The target was a DUF370 domain-containing protein from Bacillales. Its site was built mainly from strands, with loops and helices around them, and the binder was a 122-residue nanobody.

Target sequence: MYVDVGFSNYVEANKIVTISRPDSSPIRRMAQKAKEEGRYIDLTQGKKTRSVIVSSDQKGTIIIGSAVQTSTIISRLDRARAKYDSASIGEIKTLELIGEGSSEQ

Starting nanobody: QVQLVESGGGSVQAGGSLRLSCAASGSISSFNQVGWYRQAPGKQRELVAAIYSQGLLSYADFVKGRFTISRDNAKNTVYLQMNSLKPEDTAVYYCKAQNLSPGLGRPLYEYWGQGTQVTVSS

Backbone model:
């Protein structure tokens, strides 16, 4: 499940650690350290950074700067989760009529 | 050293589809980033699509939903599904794999394939 983070960029929801506003001192320091370490990915195309996304796996952490507001990314994530849950719930009600179909999840 | 070999290029009519493959001689799951770049005659090489192991999928603006990058770690292969091809997509397409430094100025190691030609006729 992927969340649109602007300009045709997508982040796998299960690997998102945090979504934050860019303007607090701790977040600015984290972003600057990530830039110095080559772990910062600027997806703003020169627009103002509106959100900072921390994403991780076993190989480490990347910090993503997005021009999409934090609240918009969270709303997109919630909608994607609700669509997934509604498809499963709606699929369950529909599957009562079919009888042999598996949940897609 | 890791070797990358592209395949699946060719000539198609506008609106057609191609699937590019990039076979790696080593494990692609060891790389932080794998991706596709292209170079048209007289132009600079440009990003088409990339996968970061940390879950980022990045597409160039000109892709506009027509291409899909994916990978199969078991086969050590990266794919680019290209749909709704346009004459402007005509280029040599290159596979790239790299390890991003986890910090502290360590050098980036990157590997490139030899490229595969894609030609889209109007």
């Amino acid at each position: 499940m992927y969340v649109d983070v602007g300009f045709s960029n997508y982040v796998e929801a299960n690997k998102i650690v945090t979504i934050s506003r860019p303007d607090s001192s701790p977040i600015r320091r984290m972003a600057q350290k990530a830039k110095e370490e080559g772990r910062y990915i600027d997806l703003t195309q020169g627009k103002k950074t509106r959100s900072v996304i921390v994403s991780s796996d076993q190989k480490g952490t990347i910090i993503i700067g997005s021009a999409v507001q934090t609240s918009t990314i969270i709303s997109r994530l919630d909608r994607a989760r609700a669509k997934y849950d509604s498809a499963s719930i709606g699929e369950i009600k529909t599957l009562e009529l079919i009888g042999e179909g598996s949940s897609e999840q | 050293q890791v070797q990358l070999v592209e395949s699946g290029g060719g000539s198609v009519q506008a609106g057609g589809s191609l699937r590019l493959s990039c076979a790696a001689s080593g494990s692609i799951s060891s790389f932080n980033q794998v991706g596709w770049y292209r170079q048209a005659p007289g132009k600079q090489r440009e990003l088409v699509a990339a996968i970061y192991s940390q879950g980022l999928l990045s597409y160039a603006d000109f892709v506009k939903g027509r291409f899909t990058i994916s990978r199969d770690n078991a086969k050590n292969t990266v794919y680019l599904q290209m749909n709704s091809l346009k004459p402007e997509d005509t280029a040599v397409y290159y596979c790239k794999a790299q390890n991003l430094s986890p910090g502290l100025g360590r050098p980036l190691y990157e590997y490139w394939g030899q490229g595969t030609q894609v030609t889209v006729s109007s």

Numbering runs sequentially along each chain, without an antibody scheme. Every structure and outcome here came from computation, with nothing measured in an assay.

At the start, most contacts came from CDR2. The backbones of binder G55, L57 and Y59 paired with those of target E12, Y10 and S8, while binder Y52 and L56 lay against a hydrophobic patch around target I41. Each mutant was made from the running best, initially this design, and compared with it.

The first mutant combined S29I, S58G and L104F, and its predicted interface was far worse. Binder S29 in CDR1 had made a backbone hydrogen bond to target K59, S58 in CDR2 had hydrogen-bonded to target N9, and L104 in CDR3 had grazed target E37. Glycine removed the hydroxyl at 58, but the mutant could not be placed reliably, so the cause stayed unclear.

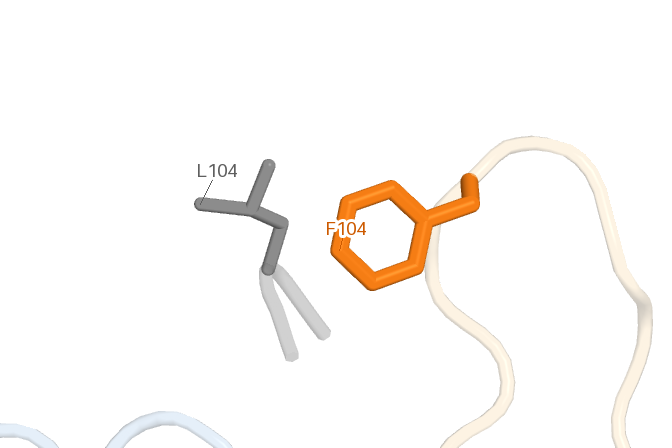
L104F laid onto the earlier pose, with the old side chain gray and the new one orange; target residues are blue in the close-ups, but none is near enough to draw here. Throughout, dashed lines are the polar contacts of just the one model drawn; some don't hold up in repeat predictions, and the text doesn't count them.

With N32D and S58N, the modelled interaction was reinforced. Binder N58 kept the hydrogen bond to target N9, and the backbone bond from binder Y59 moved from target S8 to N9. In CDR1, D32 only brushed target K59, as asparagine had, although its negative charge may have suited that lysine. Neither replacement could be credited alone, and both were carried forward.

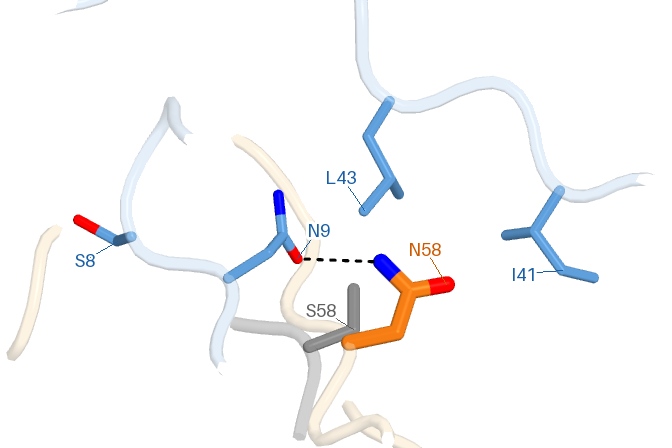
S58N with target S8, N9, I41 and L43.

Bearing F31Y, N58L and Y59L, the binder was predicted to bind far less strongly. Binder L58 could not hydrogen-bond through its side chain and hardly reached target N9 and L43. L59 kept the backbone bond to target N9 but lost the packing against target Y10. Position 31 stayed marginal, so the two CDR2 losses were the likelier explanation.

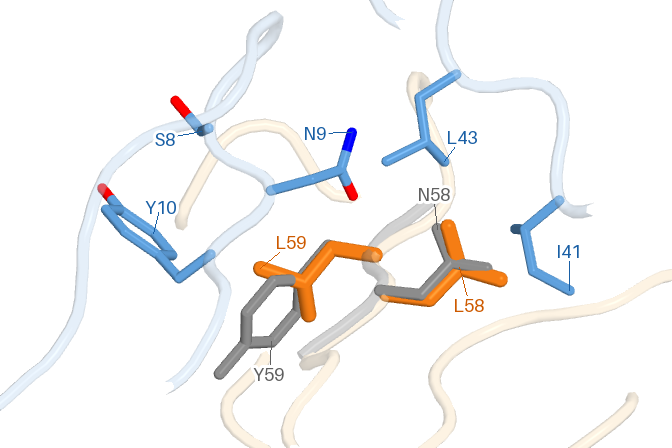
Y59L and N58L with target S8, N9, Y10, I41 and L43.

Owing to F31L and S53G, the computed complex weakened greatly and had no dependable pose. Binder F31 had only skimmed target K59, whereas S53 had hydrogen-bonded to target D57 and, through its backbone, to target K15. Losing a hydroxyl that suited the aspartate, while loosening CDR2, may have been the cost.

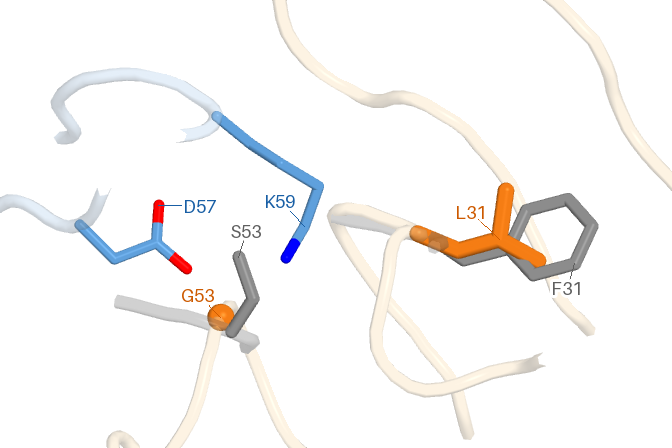
S53G and F31L laid onto the earlier pose, with target D57 and K59.

The S30T, L57F mutant was expected to bind much less tightly than the running best. Binder S30 had sat at the fringe near target K59, while L57 had rested on target Y2 and paired its backbone with target Y10. A rigid ring might have disturbed that pairing, though no trustworthy pose emerged to show it.

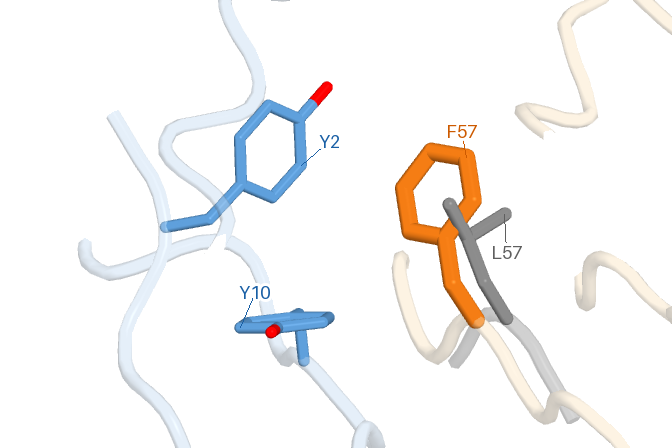
L57F with target Y2 and Y10.

For S30D with Y52N, the predicted interface was far poorer, and the placement was uncertain. Binder Y52 had covered target I41 and I62, which a short, polar asparagine would struggle to do. Any attraction between binder D30 and the nearby target K59 was not enough to rescue the pair.

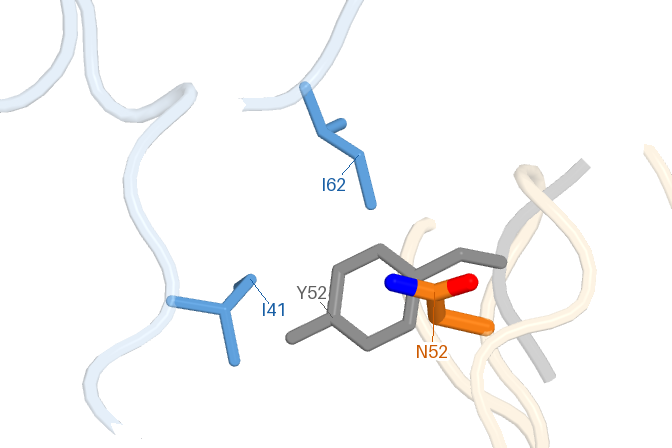
Y52N with target I41 and I62.

Due to L56Y and Y59F, the modelled interaction was badly undermined, leaving no reliable pose. Binder L56 had nestled among target I41, L43, I62 and I64, where tyrosine was plausibly too bulky and polar. Y59F kept the ring that had lain against target Y10 and removed only its hydroxyl, but its own effect could not be separated.

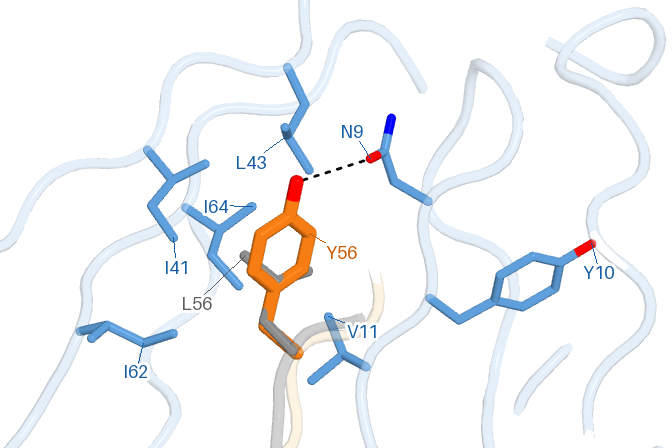
L56Y with target N9, Y10, V11, I41, L43, I62 and I64.

Carrying S53W and P102K, the binder had much weaker predicted binding and no settled position. Tryptophan replaced the small serine that had bonded to target D57, and in CDR3 lysine replaced a proline lying against target E37. Since both shrinking and enlarging residue 53 had accompanied large losses, serine's size and hydroxyl probably suited that spot.

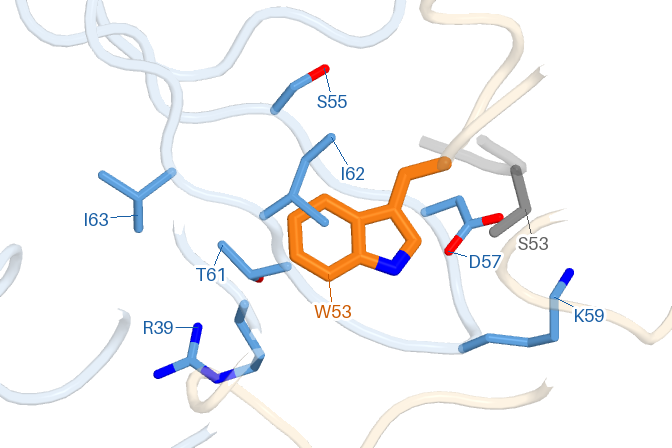
S53W laid onto the earlier pose, with target R39, S55, D57, K59 and T61 to I63.

With F31E and G55Y, the computed complex weakened sharply. Binder E31 lost the faint contact with target K59. Y55 kept the backbone bond to target E12, packed against target E12, K15, S55 and D57, and hydrogen-bonded to S55. However, the pose shifted, and despite some new bonds elsewhere, binder S53 lost its bonds to target K15 and D57, and binder Q54 its bond to target S55. The ring seemed to gain its contacts by displacing its neighbours.

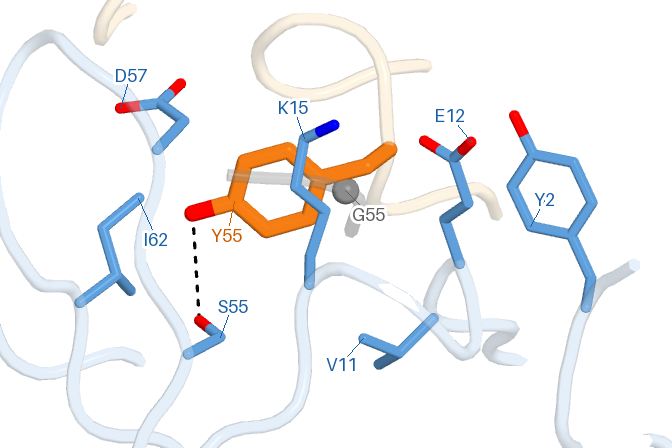
G55Y with target Y2, V11, E12, K15, S55, D57 and I62.

The V34L, L100F mutant was predicted to bind more tightly than the running best. In CDR3, L100 had scarcely reached target G38, whereas the larger F100 packed against target G38, R39 and I62. Binder Q54 gave up its packing on target S55 and G60. Residue 34 made no lasting target contact in either form, which pointed to the phenylalanine without isolating it. Both replacements were kept.

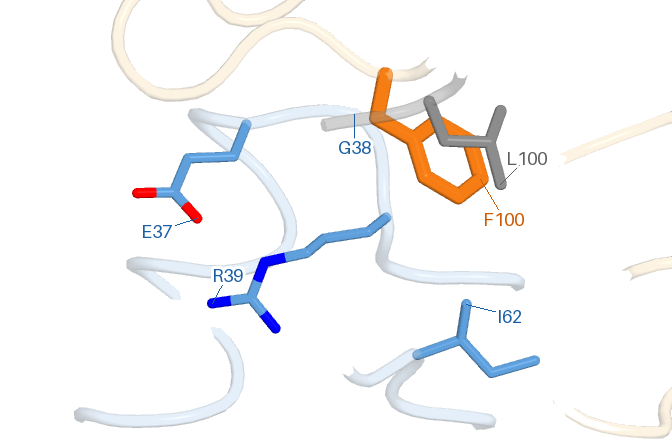
L100F with target E37, G38, R39 and I62.

For L57F with Y59L, the predicted interface was far worse. Binder F57 kept its backbone pairing and touched both target Y2 and Y10, but L59 no longer packed on target Y10, and its backbone bond moved to target S8. The binder shifted, gaining some contacts but losing those from its S30, Y52 and S53 to target K59, I62 and K15, respectively. Both replacements had already appeared separately in poor mutants, so either could have contributed.

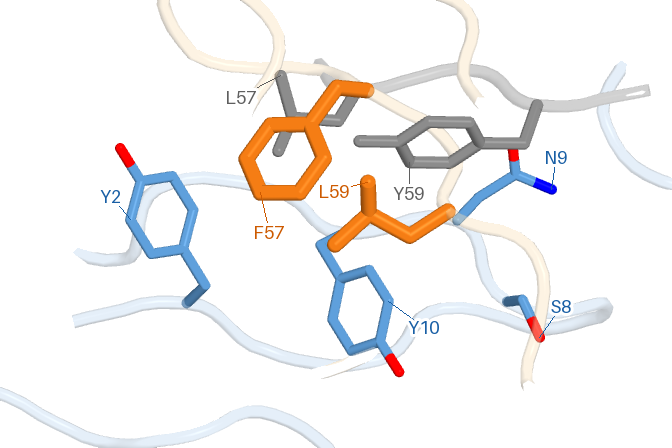
L57F and Y59L with target Y2, S8, N9 and Y10.

Due to Y52D and Y59N, the modelled interaction suffered severely, with no credible pose. Binder Y52 had covered target I41 and I62, and Y59 had covered target Y10. Small polar side chains would probably leave both surfaces exposed, and burying aspartate against isoleucines is generally costly.

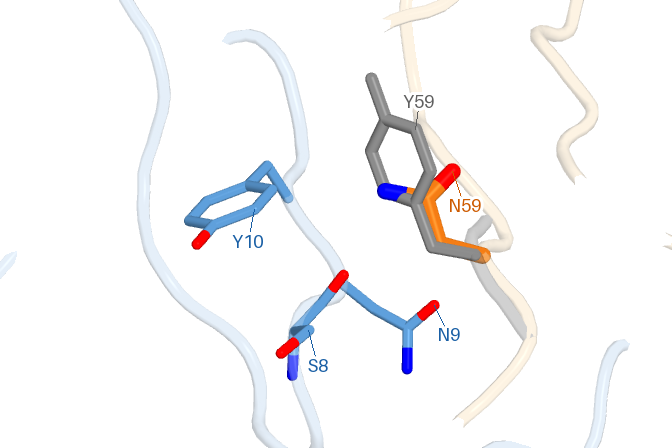
Y59N laid onto the earlier pose, with target S8, N9 and Y10.

Bearing F31Y, G55S and L56D, the binder was expected to bind far more weakly, and it could not be placed with confidence. Binder F31 had been peripheral, but G55 had paired with target E12 and L56 had filled the aliphatic patch. A charge at 56 was the obvious chemical mismatch, although even serine might have crowded position 55.

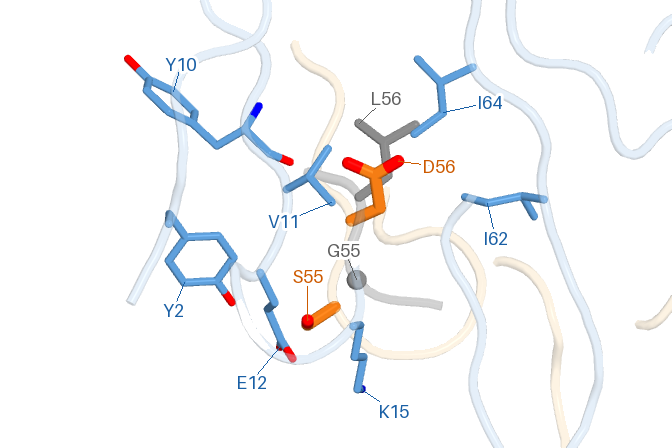
L56D and G55S laid onto the earlier pose, with target Y2, Y10 to E12, K15, I62 and I64.

Owing to S30E, L56H and L57K, the computed complex weakened greatly and lacked a dependable pose. Binder S30 had by then acquired a backbone bond to target K59. The other two replacements put polar groups where leucines had met the target's aliphatic patch and Y2, presumably sacrificing hydrophobic packing.

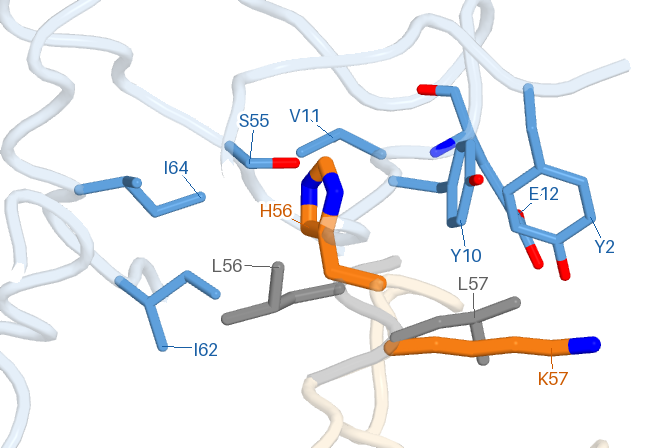
L56H and L57K laid onto the earlier pose, with target Y2, Y10 to E12, S55, I62 and I64.

The D32E, Y52R, P102E mutant was predicted to bind much less tightly than the running best. Binder R52 still touched target I41 but lost I62. E32 and E102 lost their contacts with target K59 and E37, the latter perhaps through charge repulsion. The pose moved, and binder S53 lost its bonds to target K15 and D57, which binder Q54 engaged instead.

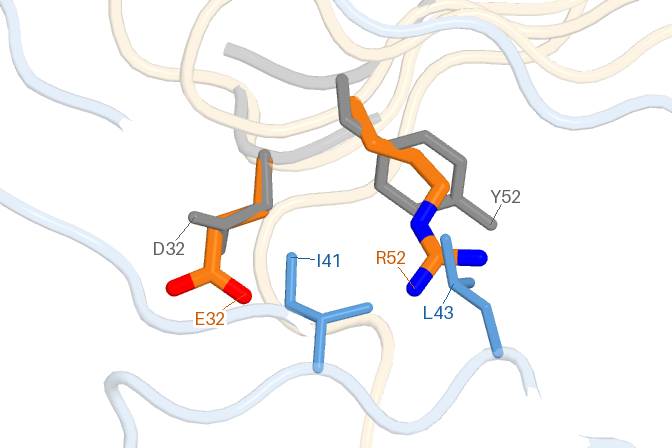
Y52R and D32E, with the old binder laid onto the new pose beside target I41 and L43.

For N58K, P102G and Y109A, the predicted interface was better, and all three were kept. Binder K58 traded the hydrogen bond to target N9 for packing on target I41 and L43, plausibly because its long aliphatic stem reached where leucine had not. G102 lost the contact with target E37, and residue 109 had no stable target contact before or after. Binder Q54 regained target S55 and G60, and L57 added packing on target Y10, while binder L56 lost target L43 and F100 lost target G38 and R39. The contacts did not single out one replacement.

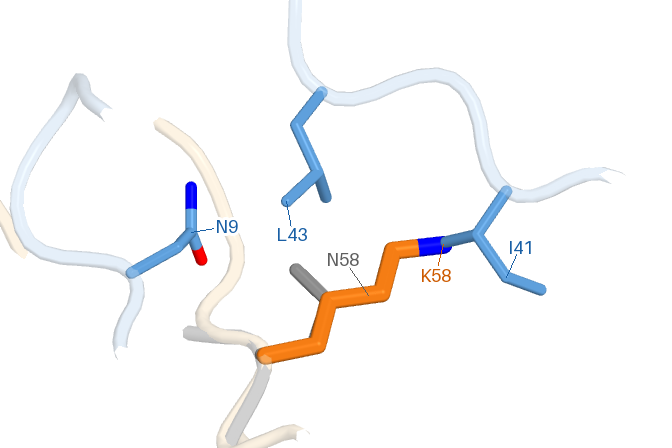
N58K with target N9, I41 and L43.

That mutant was the best overall, with a confidently modelled interface predicted to be far better than the starting one. It differed from the start by N32D, V34L, S58K, L100F, P102G and Y109A.

Final nanobody: QVQLVESGGGSVQAGGSLRLSCAASGSISSFDQLGWYRQAPGKQRELVAAIYSQGLLKYADFVKGRFTISRDNAKNTVYLQMNSLKPEDTAVYYCKAQNFSGGLGRPLAEYWGQGTQVTVSS

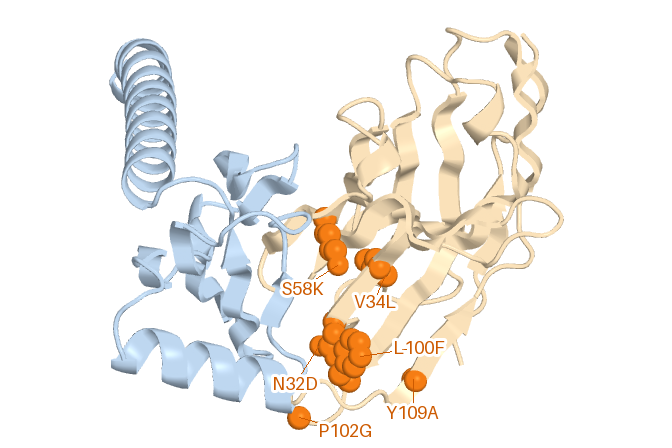
The whole final complex, with the target pale blue, the binder pale orange and side chains that differ from the start as orange spheres.

For this target, the predictions favored a CDR2 whose backbone followed target N9 to E12, with glycine at binder 55. They favored Y52 and L56 over the target's isoleucines, L57 against target Y2 and Y10, and Y59 on target Y10. Binder S53 supplied a small hydrogen-bonding side chain for target D57, Q54 lay along target S55 to I62, and the CDR1 backbone held target K59.

There was more room for change at binder 58, where asparagine bonding to target N9 and lysine reaching target I41 and L43 both featured in improvements. So did aspartate at 32 and phenylalanine at 100, while proline at 102 appeared dispensable. The predictions argued against polar or charged residues at 52, 56 and 57, extra bulk at 53 and 55 to 57, glycine at 53, and giving up tyrosine at 59. Because every mutant carried several replacements, these preferences remain inferences from combinations.